# Mutating a minibinder against a Burkholderia DsbD N-terminal domain protein

The starting design was a 68-residue minibinder with five strands and one helix, modelled against a protein-disulfide reductase DsbD N-terminal domain-containing protein from Burkholderia.

Target sequence: MEDRKLARRALLTWLAASCVLAVLPNARAESELLSPEEAFRVSARLVNAKTVELDYIIAPGYHLYRGRLAFVTDNAAVRVISVSVPPPESAFDAALGERTEFYAGRVTVRVILSGPNVPVRLTARGQGCAVGRVCYPPFSRTFYVPSMKGAKG

Starting binder sequence: GEYIVTFKRKDGKVYKWNAKKDEWEEVPIKEFLKFLESVENGPLKLKQLVPWKDDGDDYMRLVVVKRQ

Modelled complex:
Amino acid sequence: MEDRKLARRALLTWLAASCVLAVLPNARAESELLSPEEAFRVSARLVNAKTVELDYIIAPGYHLYRGRLAFVTDNAAVRVISVSVPPPESAFDAALGERTEFYAGRVTVRVILSGPNVPVRLTARGQGCAVGRVCYPPFSRTFYVPSMKGAKG
Amino acid sequence: GEYIVTFKRKDGKVYKWNAKKDEWEEVPIKEFLKFLESVENGPLKLKQLVPWKDDGDDYMRLVVVKRQ
């Protein structure tokens, strides 16, 4: 299964701005890198009207950077006023040539919102690495956060 | 070892991920086409091809190694 011509054709098709993902052959080897969606799985839970918990499940062999976590809403009146993260791990990252703070396994992040109790879309931005192989570009995940009916202090 | 490259297509332009600089670098189409030719005709062997979408943009990652 020599895929040099396959890779070239896939990339040419991708360049042409077609629906490439639906038609491209998926050429994977046994030790393949995960997609960002597989490597960094994120889910959200509304704890109360102002608090969203985000659960990150990080695949084995991957690290999620502490310093690249960022959270925004699609409504200027609803602001992120607090982001609580657990203590990170720290190690020298030879690929980056610097010491980094990261998470492995599972991590729960608590995001506190301020502003009116209205529905918003919360976007969680992140970035991580396949350890010893490659650091991934930034990714984002967007969650619908409904208003909480009858919510009170 | 491995040569890992990630491309993003946005607004008709192609970008390559520079992991050391933590940034996207625009790739002129001529350079992109030369890269495709080097994968087809050069000393490289494709190990993995992974497409995905994120935030409305289209991505493609290749993992290639030298044939030796």

The binder's helix and F7 lay against a hydrophobic target helix bearing L11, W14 and L15. Binder I4, W17, W24, D54 and R61 gathered along the target stretch from R133 to S140, with I4 and R61 also touching target L33. All structures and effects on binding were computed with a model, and none was measured.

## Round 1: K53→F

The mutation K53→F left the modelled interaction about as strong as before. The strand 4 lysine had only grazed target E37, and the phenylalanine found no steady partner. The starting design was kept.

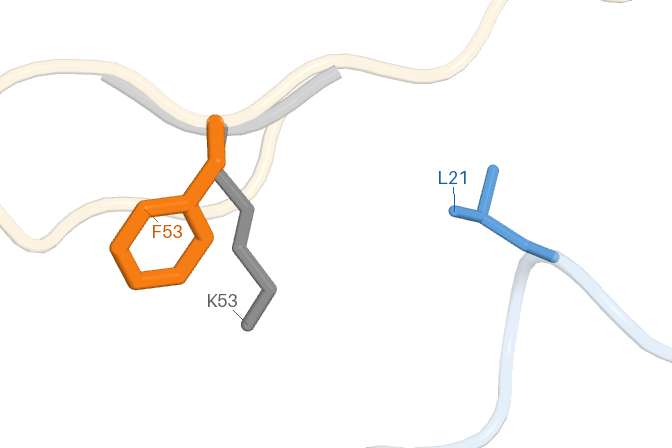
K53→F near target L21, with the old side chain gray, the new one orange and target residues blue. These views use one predicted model apiece and draw its polar contacts as dashes; the description keeps to bonds found in a majority of the models.

## Round 2: W24→F and D54→Y

With W24→F and D54→Y, the modelled interaction became far weaker, and no reliable pose emerged. Binder W24 had rested on target P137, while D54 had touched target F139, hydrogen-bonded to the S140 backbone and formed a salt bridge with R141. Either the smaller ring or the loss of the carboxylate could have been responsible.

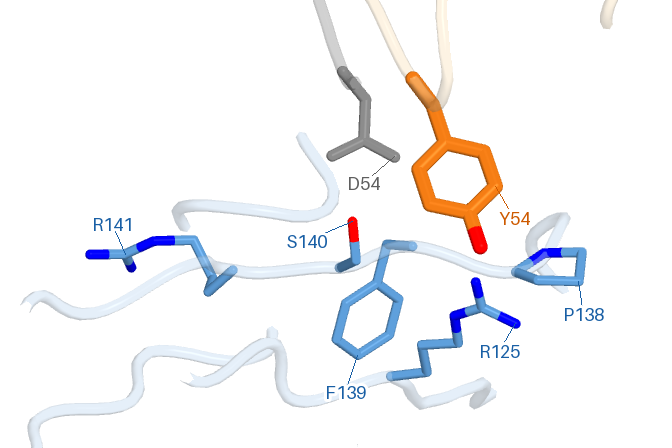
D54→Y beside target R125 and P138 to R141.

## Round 3: K47→F

K47→F made no real difference to the modelled interaction. The strand 4 lysine had brushed the target around A27 to S31. The ring settled against target S31 and E32, but neighbouring binder Q48 stopped packing against target L33, perhaps cancelling any gain.

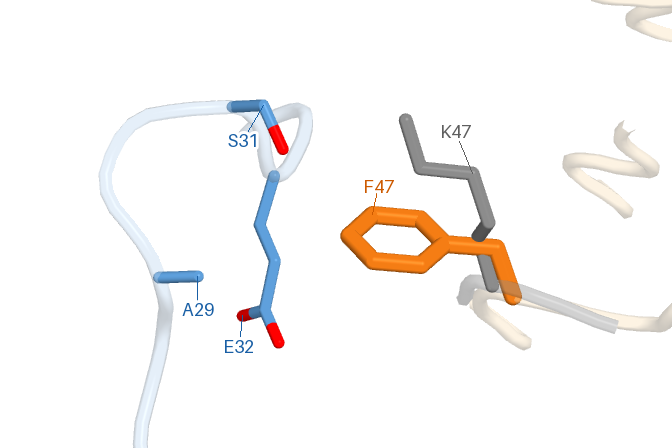
K47→F with target A29, S31 and E32.

## Round 4: L33→N and V39→T

Together, L33→N and V39→T strengthened the modelled interaction, and both were carried forward. These binder helix residues had only skimmed target L12 and R4, respectively, and their polar replacements made no lasting contact. The pose shifted: binder V50 met target S35, and R61 reached target V134 and the C135 backbone, which binder W17 released. The benefit was probably indirect and could not be assigned to either mutation.

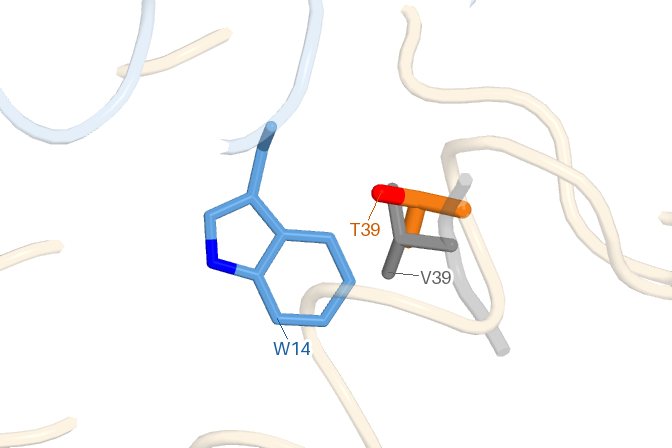
V39→T near target W14, with the old binder laid onto the new pose.

## Round 5: L49→W and R61→Y

Introducing L49→W and R61→Y made the modelled interaction much weaker than in the best design so far. Position 49, previously against target A10, now spread over target L6 to T13. On strand 5, the tyrosine traded the arginine's contacts with target V134 and C135 for P36 and P137. Binder W24 and D54 lost their packing, suggesting that the added rings displaced useful contacts.

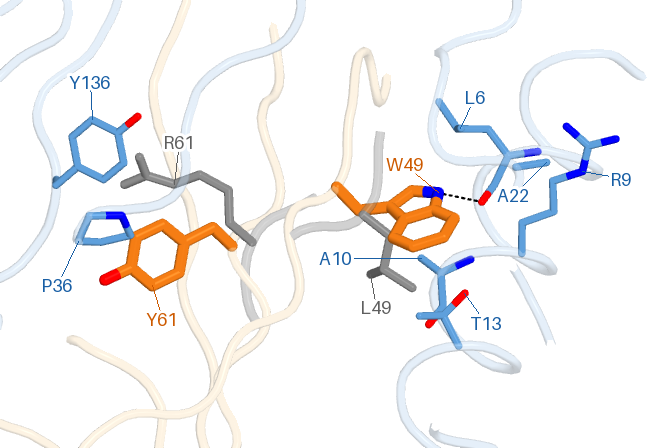
L49→W and R61→Y among target L6, R9, A10, T13, A22, P36 and Y136.

## Round 6: K47→F and K53→R

The modelled interaction weakened sharply with K47→F and K53→R. Position 47 had no steady contact before or after, and the new arginine only grazed target S18 and E37. The pose moved and binder R61 left target V134 and C135, but the mutated residues' own contacts did not explain the drop.

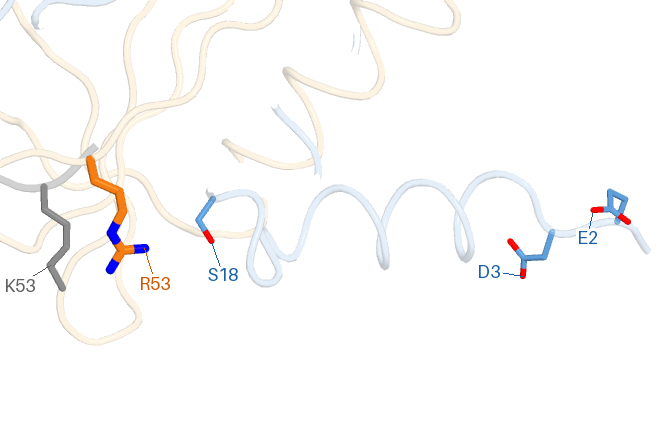
K53→R with target E2, D3 and S18.

## Round 7: E2→A and R61→E

E2→A and R61→E gave a far weaker modelled interaction, with no dependable pose. Alanine could not keep binder E2's salt bridge to target R133, and glutamate put a negative charge where R61 had lain against hydrophobic target V134 and Y136. Either change may have been costly.

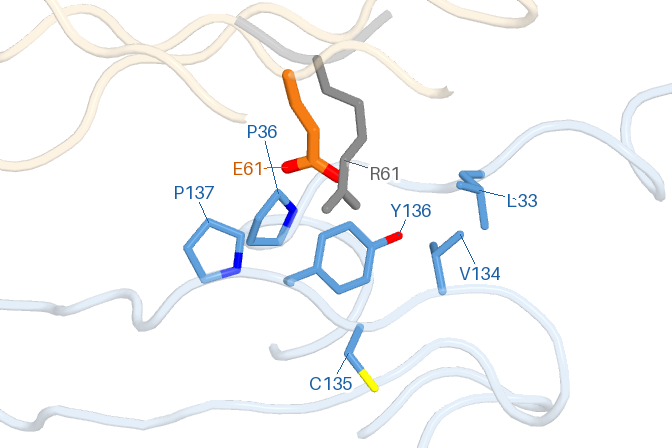
R61→E among target L33, P36 and V134 to P137.

## Round 8: E37→D and D54→Q

Pairing E37→D with D54→Q greatly weakened the modelled interaction. Binder position 37, in the helix, had no steady contact either way. The glutamine kept the aspartate's contacts with target F139 and S140 and added a hydrogen bond to the P138 backbone, but the pose shifted. The extra bond evidently did not compensate.

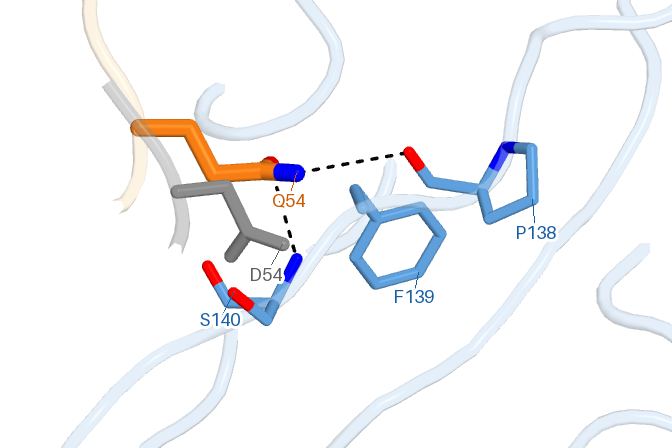
D54→Q against target P138, F139 and S140.

## Round 9: I4→L and L36→F

After I4→L and L36→F, the modelled interaction was much weaker and the pose uncertain. Binder I4 on strand 1 had nestled against target L33 and V134, whereas helix residue L36 had no steady contact in the best design so far. Both replacements were hydrophobic, so shape was the likelier problem.

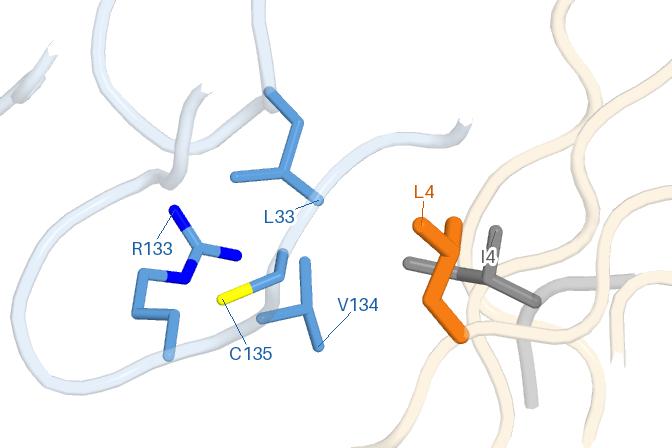
I4→L beside target L33, R133, V134 and C135.

## Round 10: L49→I

L49→I left the modelled interaction essentially unchanged. The isoleucine gave up the leucine's packing against target A10 as the pose shifted, so that contact seemed dispensable. The round 4 design remained the best so far.

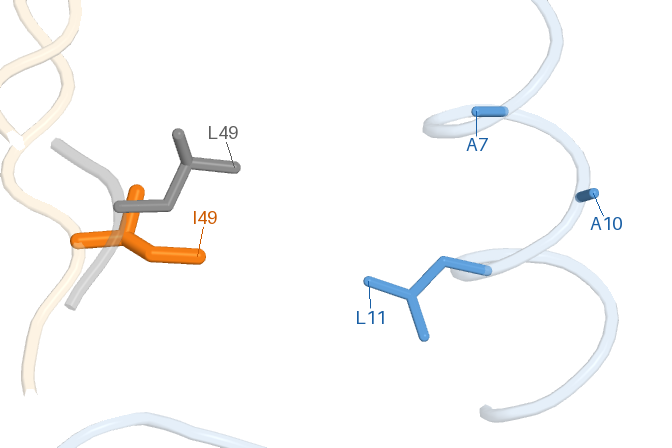
L49→I facing target A7, A10 and L11.

## Round 11: K20→Y and L49→M

A weaker modelled interaction followed K20→Y and L49→M. Binder loop position 20 made no steady contact in either form, and the methionine lost target A10 in a shifted pose. Isoleucine had lost that contact harmlessly, so the cause was unclear.

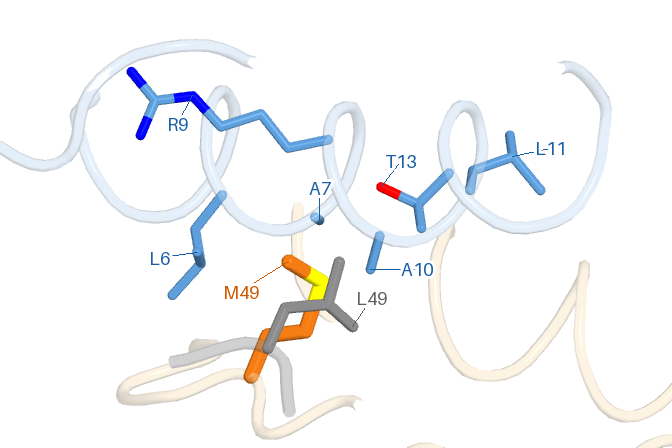
L49→M near target L6, A7, R9, A10, L11 and T13.

## Round 12: D22→N and E40→L

With D22→N and E40→L, the modelled interaction held about level, and neither was kept. On strand 3, asparagine preserved the hydrogen bond to target Q127 but dropped the salt bridge to target R68. Binder position 40 had no steady partner either way. Binder R61 again left target V134 and C135, this time without a net penalty.

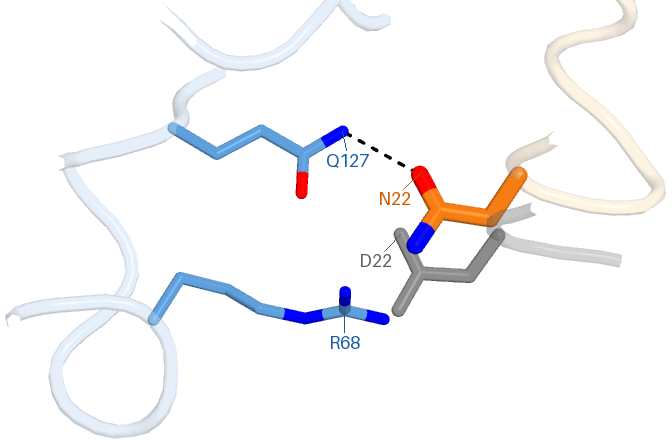
D22→N with target R68 and Q127.

## Round 13: E40→L and D54→Y

Combining E40→L with D54→Y left the modelled interaction far weaker, without a trustworthy pose. Since E40→L had been tolerated alongside D22→N, suspicion fell on the tyrosine, a bulky substitute for the aspartate bonded to the target S140 backbone.

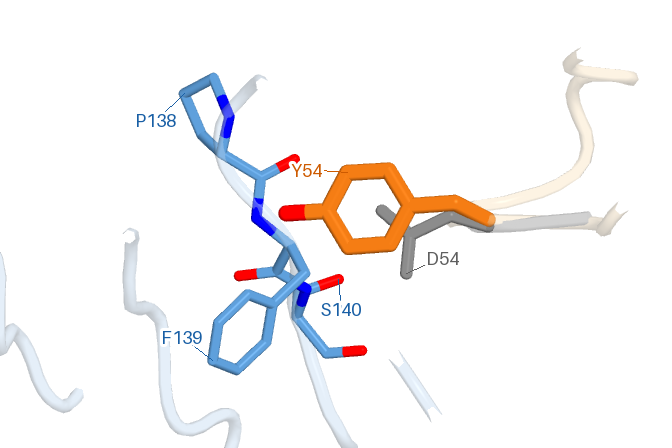
D54→Y near target P138, F139 and S140, with the variant laid onto the earlier design's pose.

## Round 14: D54→Q

On its own, D54→Q made the modelled interaction much weaker. The glutamine still touched target F139, but the S140 backbone hydrogen bond was lost and the pose moved. Every variant replacing D54 had fared badly, suggesting that this target strand suited a short, negatively charged side chain.

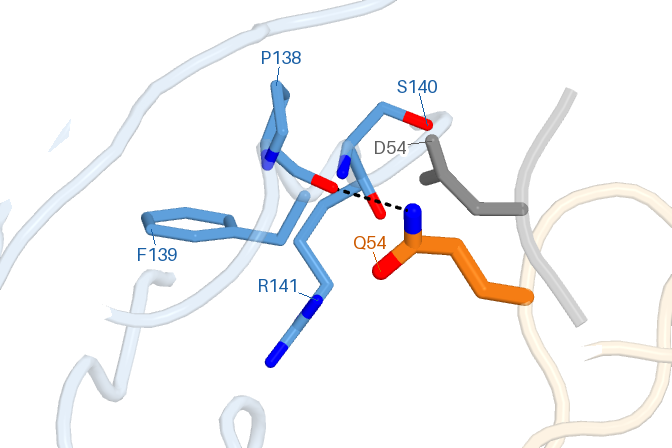
D54→Q alongside target P138 to R141.

## Round 15: D22→N and S38→L

The modelled interaction grew stronger with D22→N and S38→L, and both were retained. The asparagine again kept target Q127 and gave up R68, while helix position 38 made no steady contact before or after. In the shifted pose, binder F32 gained target L11 and L15, and binder R9 gained target A17. Leucine may have helped seat the helix, though it was never tested alone.

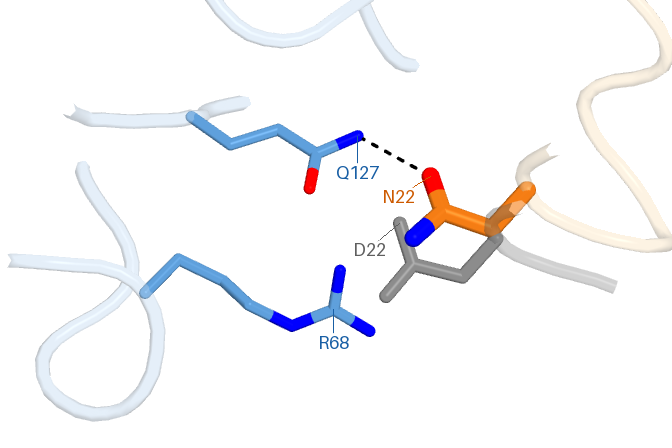
D22→N next to target R68 and Q127.

## Round 16: R61→M

R61→M strengthened the modelled interaction further and joined the best design so far. The arginine had touched target V134 and hydrogen-bonded to the C135 backbone. Methionine instead packed against target L33 and Y136, while binder W17 took over the C135 bond and T6 reached target P137. A flexible, uncharged chain apparently suited this hydrophobic patch.

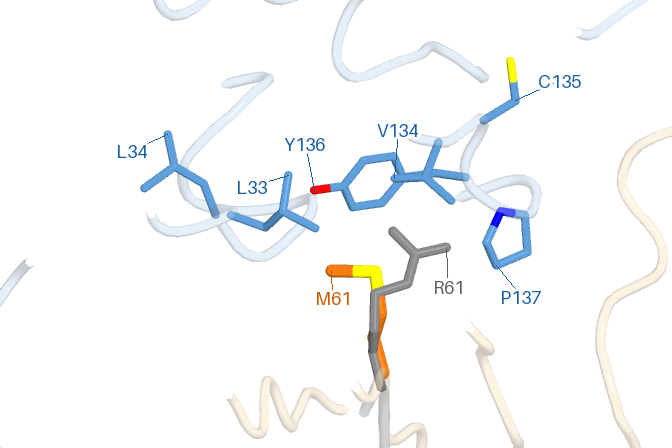
R61→M among target L33, L34 and V134 to P137.

## Round 17: I4→L

With I4→L alone, the modelled interaction got weaker. Leucine kept target V134 but exchanged L33 and R133 for Y136. Binder W17 lost its hold on target C135 and Y136, and N22 lost target Q127, despite binder D54 and D55 gaining target R141. Isoleucine's branching near the backbone probably fitted this cluster better.

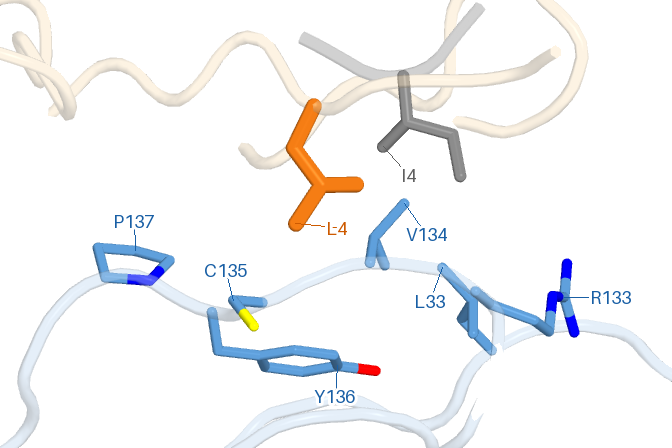
I4→L with target L33 and R133 to P137.

## Round 18: I4→L and M61→N

I4→L with M61→N also weakened the modelled interaction relative to the best design so far. The leucine repeated its previous contacts, and the short, polar asparagine only brushed target P36, Y136 and P137, losing methionine's packing. Because I4→L was already unfavorable, the asparagine's share was uncertain.

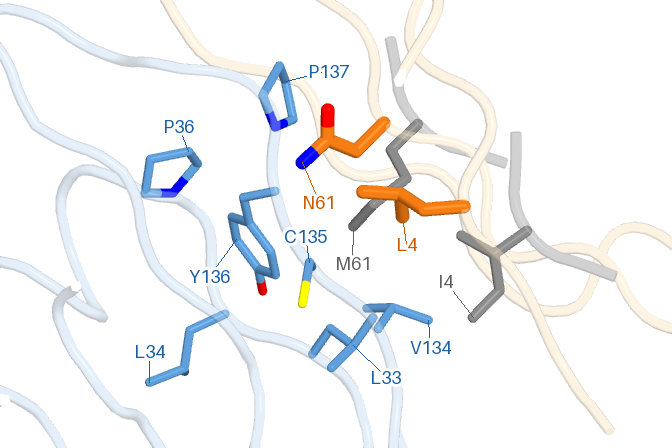
I4→L and M61→N among target L33, L34, P36 and V134 to P137.

## The final design

The best design overall came from round 16 and carried D22→N, L33→N, S38→L, V39→T and R61→M. Its modelled interaction was far stronger than the starting design's, and its interface was predicted with confidence.

Final binder sequence: GEYIVTFKRKDGKVYKWNAKKNEWEEVPIKEFNKFLELTENGPLKLKQLVPWKDDGDDYMMLVVVKRQ

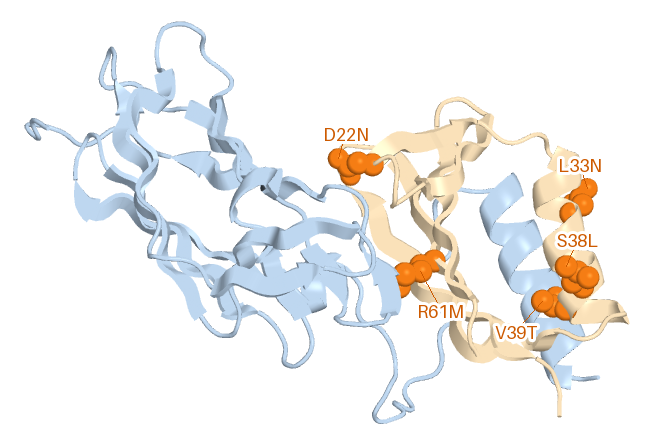
The final complex, with the target pale blue, the binder pale orange and side chains differing from the start as orange spheres.

## What this target wants from a binder

The predictions favored hydrophobic coverage of two surfaces. Binder F7, F32, L36, M60 and L62 covered the target helix around L11 to L15. Binder I4, W17, W24 and M61 covered target L33 and V134 to P138, where single mutations supported isoleucine over leucine at 4 and methionine over arginine at 61.

Among polar contacts, the predictions most clearly favored aspartate at binder position 54, bonded to target S140. Binder E2 paired with target R133, though its value was never isolated, and neutral asparagine sufficed at 22 opposite target Q127.

The predictions argued against longer or bulkier residues at binder position 54 and, less certainly because they came in pairs, against tyrosine or glutamate at 61. Lone aromatic substitutions at the peripheral positions 47 and 53 brought no predicted gain.